# A nanobody against a Lederbergia monooxygenase-family protein

The surface covered by this nanobody combined strands, loops and helices, with exposed hydrophobic side chains set among acidic ones. It belonged to an antibiotic biosynthesis monooxygenase family protein from Lederbergia, possibly a single domain of it. All structures and outcomes here were computed by comparing predicted interfaces, and none was measured.

Target sequence: MNVYIAMGTYYFLKKLEEKHSNEKMVLMQNMEGCLLWHESTGQTIFQSPKKYELMEEIGEFENEGVVLCNFIPVRDENRPVFEYGITDKIKLLQNEPGLITSRILRPLSNDTYLHMTMWKDENHIHAWKNSTMYNHVHFHSKGTNIFSGPAYSTTYFVSEENDSDKDN

Starting nanobody: DVQLVESGGGLVQAGGSLGLSCAASGTIRKLNIMGWYRQAPGKQREMVATSLGGLNTKYADSAKGRFTISRDNAKNTVYLQMNSLKPEDTAVYYCNYSRLRRGRIVYEYWGQGTQVTVSS

Folding the sequences together gives this model.
């Protein structure tokens, strides 16, 4: 199972999503831009996607929620240590309040892993980001530095509210 | 409809701090943008800081490192903490309520504005 991620304008990505309605795709947006998330066992349909292998998953996407993408640069020689640690710990998320879905993605072209989580609302994200589990998954407070750089994050939103069509 | 009530403006000396508050009431969408814009005499209104849903924030270059936007979604209230104020920050500050629709910000409601004056 692979995950392909394309960035683009809303209308371009929306048309692409609609054209491939039999594919597992999720359109997301924030104030900086739009993202189309594609889960597939086959080839990408995007011209220049970010490519990932799915390592672990919890739950299914919903048509409304808040998505937190955590990017984790890991030194190549330390990938096995990182993967062992995160795979064992991520399963504890299955009971995290407000969690809709989780995906851990191995990069196929760079050094940066992606941990995506989807939540019912932002208050659950705030609670989780202040938790010891968040720090345990994304930061090491001591010991060996397995990372090639600092972790960083971006938020996206998924919404199907009919009110989005009323301003015309 | 959405009503916006601003507070916290005033006169402050350079290097000082000031907090702004804006409460939204009425028909509030789950996903909305609230934020602060300002207009100095003879200049165009400019973005200072905005927040989409409390987690996606954006700052003007002039505000980065000095100003902090925050939200209380339960109260539908947005705050702007302004530190290390400069005379150049003197302006009328406006609260704005917007939405993100199909990749674009749609500006819907503005507050009346509150004066911030920074003396040298």
């Amino acid at each position: 199972m692979n995950v392909y991620i394309a960035m683009g304008t809303y209308y371009f990505l929306k048309k692409l999503e609609e054209k491939h309605s039999n594919e597992k795709m999720v359109l997301m947006q924030n104030m900086e831009g739009c993202l189309l998330w594609h889960e597939s066992t086959g080839q990408t349909i995007f011209q220049s996607p970010k490519k990932y292998e799915l390592m672990e998953e919890i739950g299914e996407f919903e048509n409304e929620g808040v998505v937190l993408c955590n990017f984790i640069p890991v030194r190549d020689e330390n990938r096995p240590v990182f993967e062992y640690g995160i795979t064992d710990k991520i399963k504890l998320l299955q009971n995290e309040p407000g969690l809709i879905t989780s995906r851990i993605l191995r990069p196929l072209s760079n050094d940066t892993y992606l941990h995506m989580t989807m939540w019912k609302d932002e208050n659950h994200i705030h609670a989780w980001k202040n938790s010891t589990m968040y720090n345990h998954v994304h930061f090491h407070s001591k010991g060996t530095n397995i990372f090639s750089g600092p972790a960083y994050s971006t938020t996206y939103f998924v919404s199907e509210e009919n009110d989005s069509d009323k301003d015309n | 409809d959405v009503q916006l009530v601003e507070s916290g403006g005033g006169l402050v000396q350079a290097g000082g701090s000031l907090g702004l508050s804006c409460a939204a009431s009425g028909t509030i969408r789950k996903l909305n943008i609230m934020g602060w814009y300002r207009q100095a005499p003879g200049k165009q209104r400019e973005m200072v800081a905005t927040s989409l849903g409390g987690l996606n924030t954006k700052y003007a270059d002039s505000a980065k490192g000095r100003f902090t936007i925050s939200r209380d979604n339960a109260k539908n209230t947005v705050y702007l903490q302004m530190n290390s104020l400069k005379p150049e920050d003197t302006a009328v500050y406006y609260c704005n309520y917007s939405r993100l629709r199909r990749g674009r910000i749609v500006y819907e409601y503005w507050g009346q504005g509150t004066q911030v004056t920074v003396s040298s």

Numbering runs sequentially along each chain, without an antibody scheme. Every swap was in the binder, and each candidate was built on and compared with the reference, the best design up to that point.

At the start, the binder's CDR2 loop lay across target Asn30, Met31 and Phe157 and reached the helix bearing Glu122. CDR1 met target Glu64 and Phe157, while CDR3 touched target Tyr10, Tyr11, Gln29, Asn30 and the acidic tail.

## CDR2 and the edge of CDR3

Thr50Tyr + Leu55His seemed, in the prediction, to hurt binding severely. Binder Thr50 had rested on target Met31, and Leu55 on target Glu122, Ile125, His126 and Thr155. The candidate had no reliable docked position. Crowding by tyrosine or the polarity of histidine could have been responsible.

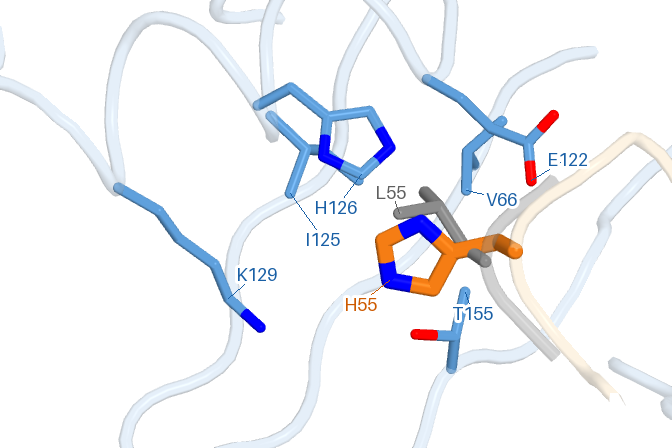
Leu55His near target Glu122, Ile125, His126 and Thr155, with the old side chain gray, the new one orange and target residues blue. Each close-up shows one of several predicted models, with close polar atoms joined by dashes; the description keeps to bonds found in a majority of the models.

Once Thr57Arg was adopted, the binder was predicted to hold the target more tightly, and this became the reference. Both side chains only grazed target Met31 and Glu32, although the backbone of binder Leu55 gained a hydrogen bond to target Glu122. A positive charge may have suited the acidic surroundings, but no direct contact of the arginine explained the gain.

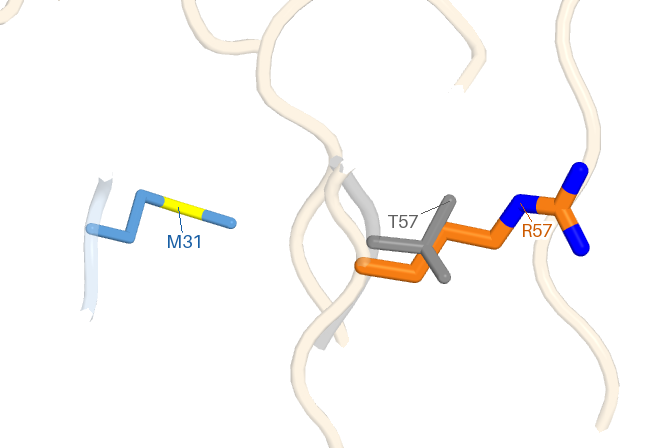
Thr57Arg beside target Met31.

Following Arg99Val + Leu100Phe, predicted binding was reduced. In CDR3, valine gave up the salt bridge from Arg99 to target Asp165 and found no lasting partner. Phenylalanine kept the leucine's packing on target Gln29 and Asn30, so suspicion fell mainly on the valine.

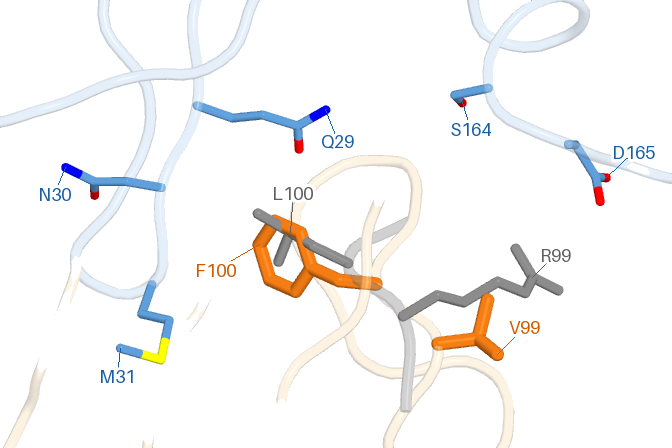
Arg99Val + Leu100Phe with target Gln29, Asn30, Met31 and Asp165.

## CDR2 against the target helix

Introduced into the reference, Arg29Ala + Leu55Val was a setback for modelled binding. Binder Arg29, in CDR1, had merely brushed the target's tail, and alanine made no stable contact. The shorter Val55 kept target Glu122 and Thr155 and picked up Phe157, but lost Ile125, His126 and the backbone hydrogen bond to Glu122. Leucine's reach may have mattered, though the two swaps were not separated.

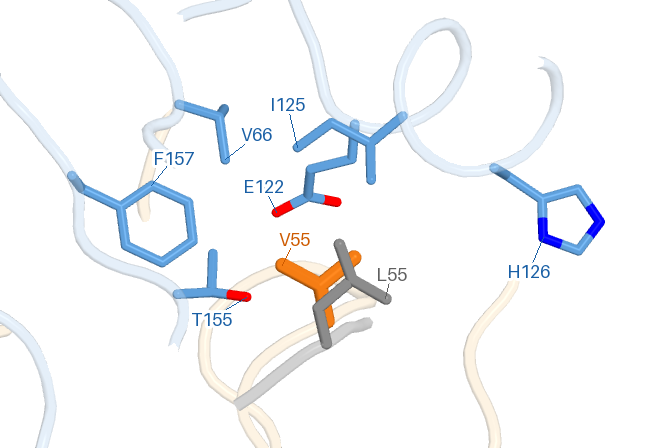
Leu55Val among target Glu122, Ile125, His126, Thr155 and Phe157.

If Leu55Val + Lys58Tyr were made, binding would be expected to suffer badly. Valine again failed to reach target Ile125. Tyr58 packed on target Met31 and Glu32, which lysine had only skimmed, and hydrogen-bonded to the Met31 backbone. Binder Asn56, however, traded its hold on Asn30 and that backbone for target Thr155, and binder Gly54 lost its bond to Glu122. The new contacts apparently came at the price of a shifted loop.

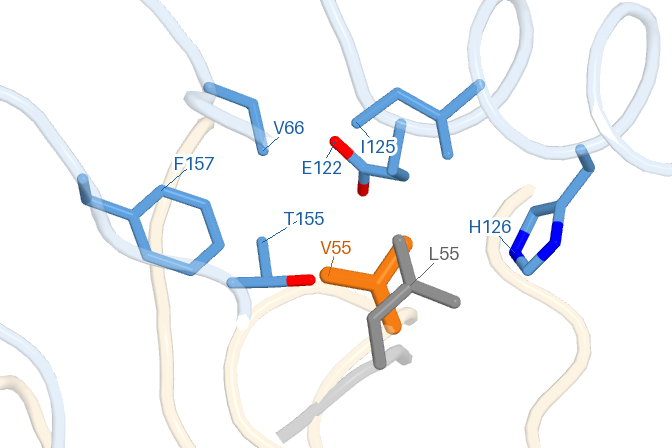
Leu55Val facing target Glu122, Ile125, His126, Thr155 and Phe157.

In terms of predicted binding, Gly53Phe + Gly54Lys was far inferior to the reference. Phe53 pressed on target Glu122 and Phe157, where glycine had hardly touched Glu122, and Lys54 retained the backbone bond to Glu122. Yet binder Leu52 lost target Asn30, Leu55 lost His126, and Arg99 lost its salt bridge. Glycine permits tight turns and close approach, which these larger residues may have prevented.

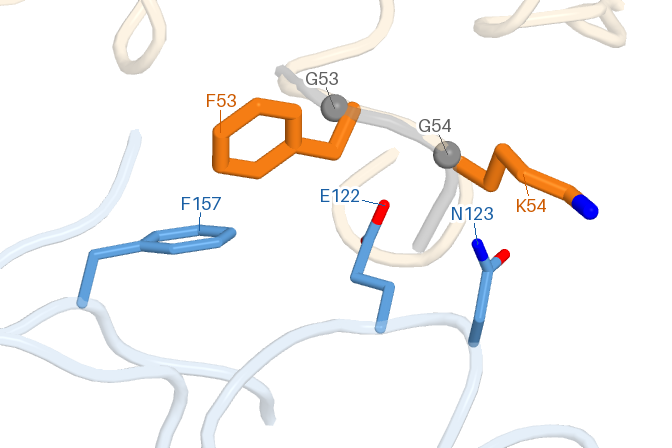
Gly53Phe + Gly54Lys near target Glu122, Asn123 and Phe157.

## CDR3 and the target strand

Ser98Asn appeared to do heavy damage to computed binding. Neither residue had a steady target contact, though the bridge from binder Arg99 to target Asp165 disappeared. The contacts did not account for so large an effect, and asparagine may have disturbed the shape of CDR3.

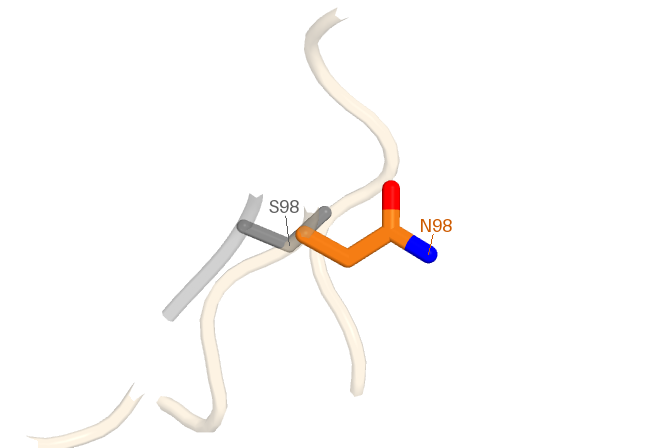
Ser98Asn, with no target residue close enough to be drawn.

With Leu100Phe alone, the binder was predicted to bind about as before, and the reference was kept. The ring lay on target Gln29 and Asn30 just as leucine had, which pointed to Arg99Val as the cause of the earlier pair's decline. Binder Lys30 formed a salt bridge with target Glu64, but this also appeared in several poorer candidates and was little guide to outcome.

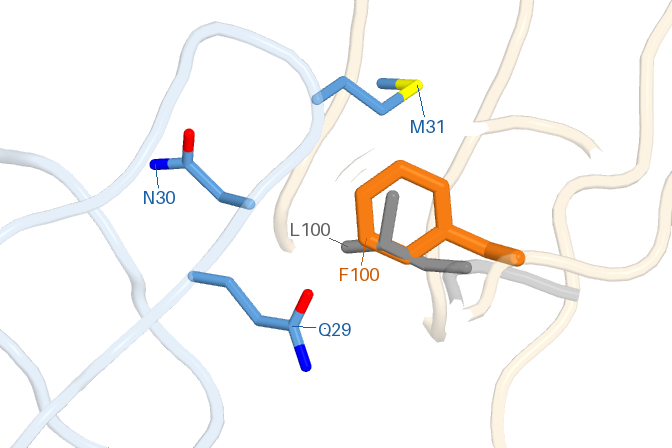
Leu100Phe against target Gln29, Asn30 and Met31.

After Arg29Lys + Leu100Tyr, modelled binding fell sharply. Lysine, like arginine, only brushed the target's tail. Tyrosine preserved the packing on target Gln29 and Asn30 and added a hydrogen bond to the Asn30 backbone, while binder Asn56 lost its bond to target Glu32. Since phenylalanine was tolerated, ring size alone was an unlikely cause, leaving the hydroxyl or the swap at 29.

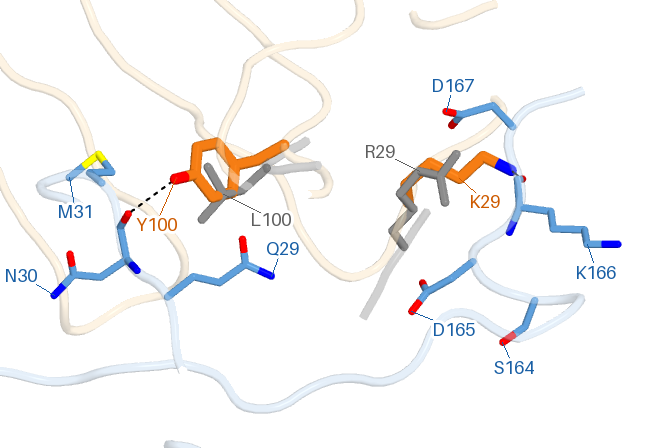
Arg29Lys + Leu100Tyr with target Gln29, Asn30, Met31 and tail residues Ser164 to Asp167.

## The patch around target Met31 and Phe157

Gly53Leu was a major setback for predicted binding. Leucine reached target Phe157, but binder Gly54 and Leu55 both lost their backbone bonds to target Glu122, and Leu52 came off target Asn30. As with phenylalanine here, added bulk seemed to gain one hydrophobic contact by displacing its neighbors.

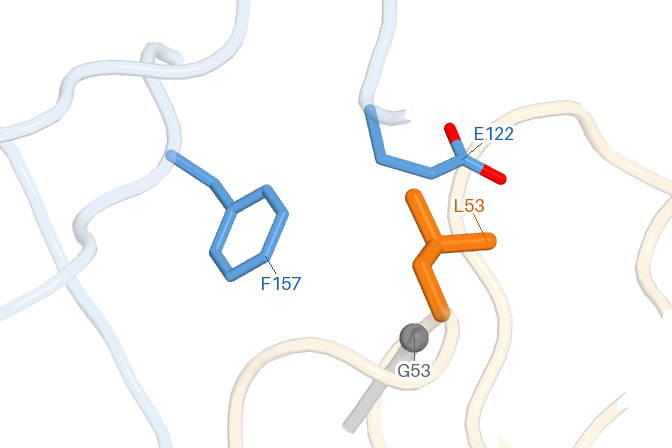
Gly53Leu with target Glu122 and Phe157.

Asn56Gln + Leu100Gln would, by the prediction, gravely compromise binding. Binder Asn56 had packed on target Asn30 and hydrogen-bonded to Glu32 and the Met31 backbone, while Leu100 had covered Gln29 and Asn30. No dependable complex emerged. A longer amide at 56 might have overshot its partners, or a polar residue at 100 might have packed poorly.

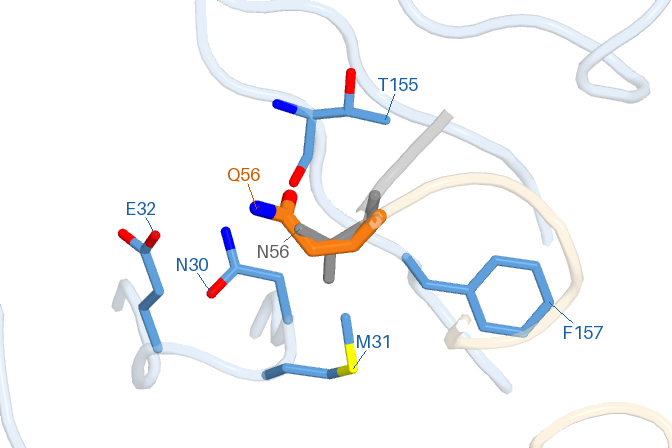
Asn56Gln near target Asn30, Met31, Glu32, Thr155 and Phe157.

Leu52Val left the binder far below the reference in expected binding. Leucine had spanned target Asn30, Met31 and Phe157, and with valine the binder could not be placed with confidence. Valine is also hydrophobic, but it is shorter and branches next to the backbone, so length and shape probably mattered here.

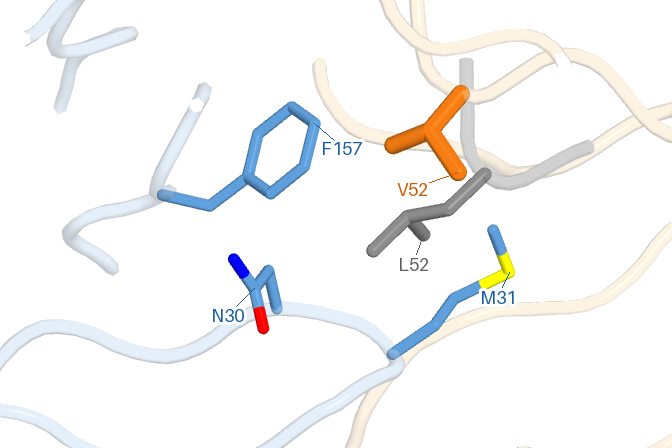
Leu52Val facing target Asn30, Met31 and Phe157.

Thr27Tyr + Leu100Val looked very harmful to modelled binding, and the docking became uncertain. Binder Thr27, in CDR1, had scarcely touched target Asn168, whereas Leu100 had lain on target Gln29 and Asn30. Valine may have been too short for that surface, but the tyrosine could not be excluded.

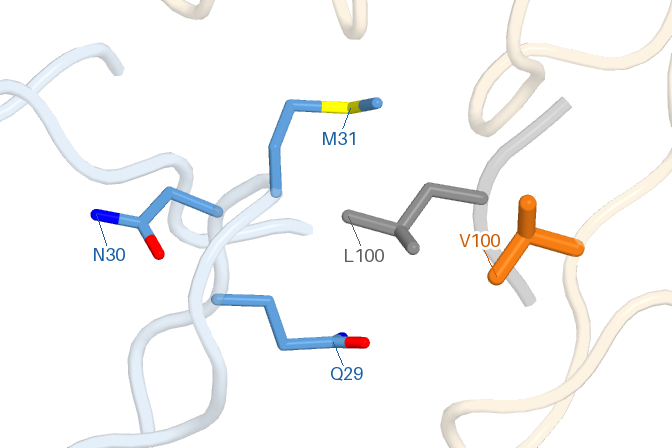
Leu100Val near target Gln29, Asn30 and Met31.

Once Leu52Pro was in place, the binder was predicted to bind much more loosely. The packing on target Asn30, Met31 and Phe157 gave way to no trustworthy arrangement. Proline shares valine's short reach and also constrains the backbone, which may have distorted CDR2.

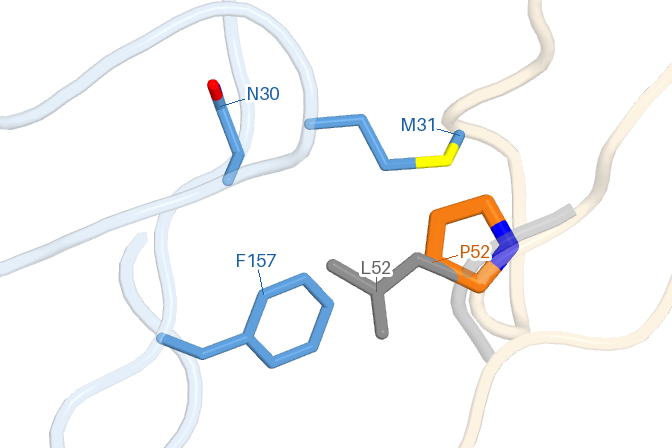
Leu52Pro, laid onto the earlier design's pose, with target Asn30, Met31 and Phe157.

Following Gly54Leu + Leu100Pro, computed binding was greatly reduced, with no credible bound position. Binder Gly54 had offered its backbone to target Glu122, and Leu100 its side chain to Gln29 and Asn30. Either bulk in the CDR2 turn or rigidity in CDR3 could have been to blame.

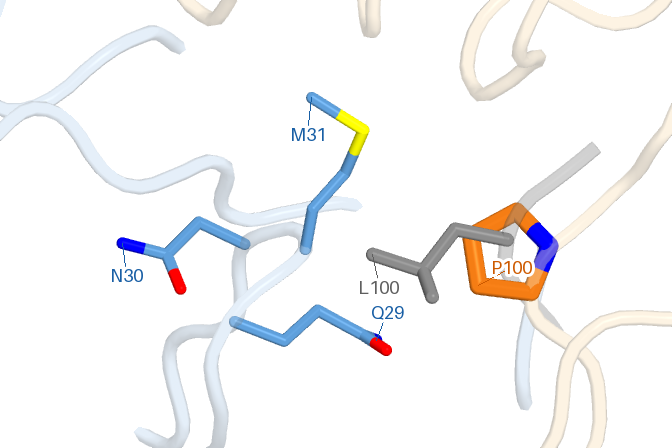
Leu100Pro beside target Gln29, Asn30 and Met31.

## The rim and center of the interface

Thr27Gly was a neutral change for predicted binding and was not carried forward. Removing the side chain ended only a faint contact with target Asn168, which suggested that this threonine contributed little.

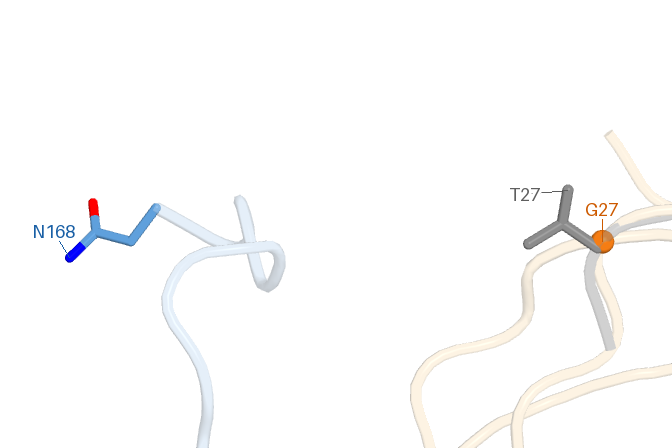
Thr27Gly near target Asn168.

If Arg99Ile + Gly103Ala were made, the model indicated that binding would be seriously impaired. Isoleucine lost the bridge to target Asp165, while Ala103 kept glycine's backbone bond to target Gln29. Binder Leu100 lifted off Gln29 and Asn30, and Asn56 lost target Glu32. Either the branching at 99 or the added methyl at 103 may have reshaped CDR3.

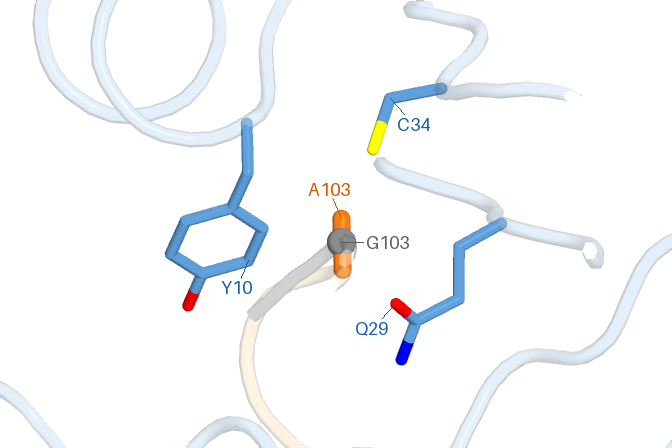
Gly103Ala with target Tyr10, Gln29 and Cys34.

In terms of predicted binding, Leu52Met + Arg99Leu was superior to the reference and replaced it. Methionine, long and flexible, kept the packing on target Asn30, Met31 and Phe157. Leu99 had no steady target contact, so the bridge to Asp165 was dispensable in this pairing. Binder Leu31 gained target Ser159, Asn56 gained Phe157, and Lys30 bridged to Glu64, while Leu55 lost its backbone bond to Glu122. Unlike valine and isoleucine, leucine does not branch beside the backbone and may have suited CDR3 better, but neither swap could be credited alone.

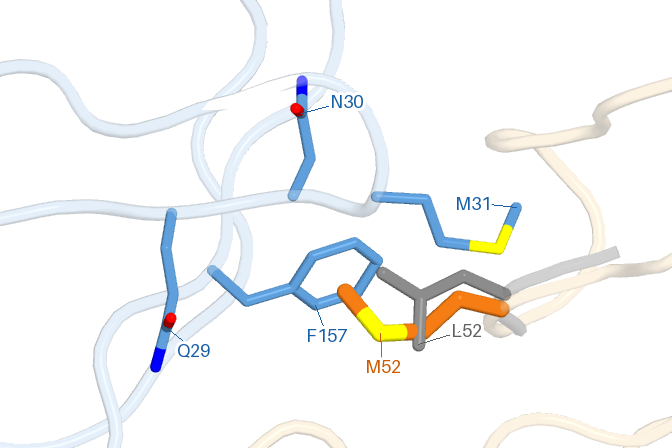
Leu52Met against target Gln29, Asn30, Met31 and Phe157.

## What the target surface favored

The best design overall carried Leu52Met + Thr57Arg + Arg99Leu. Its interface was modelled with confidence, and it was predicted to bind better than the starting nanobody.

Final nanobody: DVQLVESGGGLVQAGGSLGLSCAASGTIRKLNIMGWYRQAPGKQREMVATSMGGLNRKYADSAKGRFTISRDNAKNTVYLQMNSLKPEDTAVYYCNYSLLRRGRIVYEYWGQGTQVTVSS

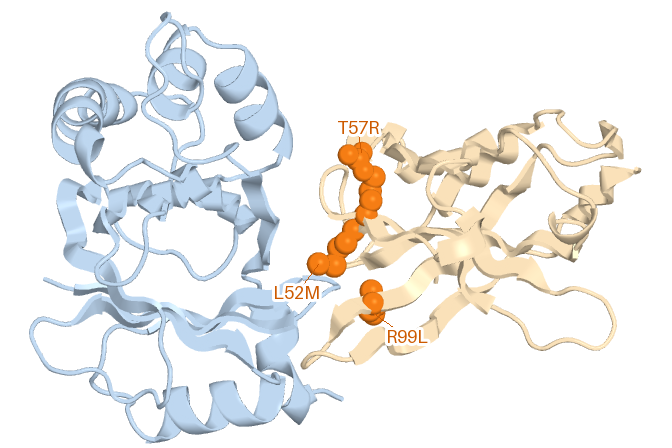
The whole final complex, with the target pale blue, the binder pale orange and side chains that differ from the start as orange spheres.

The predictions favored a long hydrophobic side chain, leucine or methionine, at binder position 52, spanning target Asn30, Met31 and Phe157. Binder Leu31 and Ile33 shared this patch. Position 100 accepted leucine or phenylalanine over target Gln29 and Asn30, and position 53 did best as glycine. Gly54, Leu55, Asn56 and Gly103 also seemed worth keeping for their packing or hydrogen bonds, although they were changed only in pairs.

Positive charge appeared to suit the acidic rim. Arginine was favored at binder position 57, and in the final model binder Lys30 and Arg101 paired with target Glu64 and Glu161. The bridge to target Asp165 was not required.

The predictions argued against valine or proline at 52, bulk at 53, asparagine at 98 and, less certainly, valine or isoleucine at 99. They also discouraged new contacts that came at the cost of the existing fit of CDR2.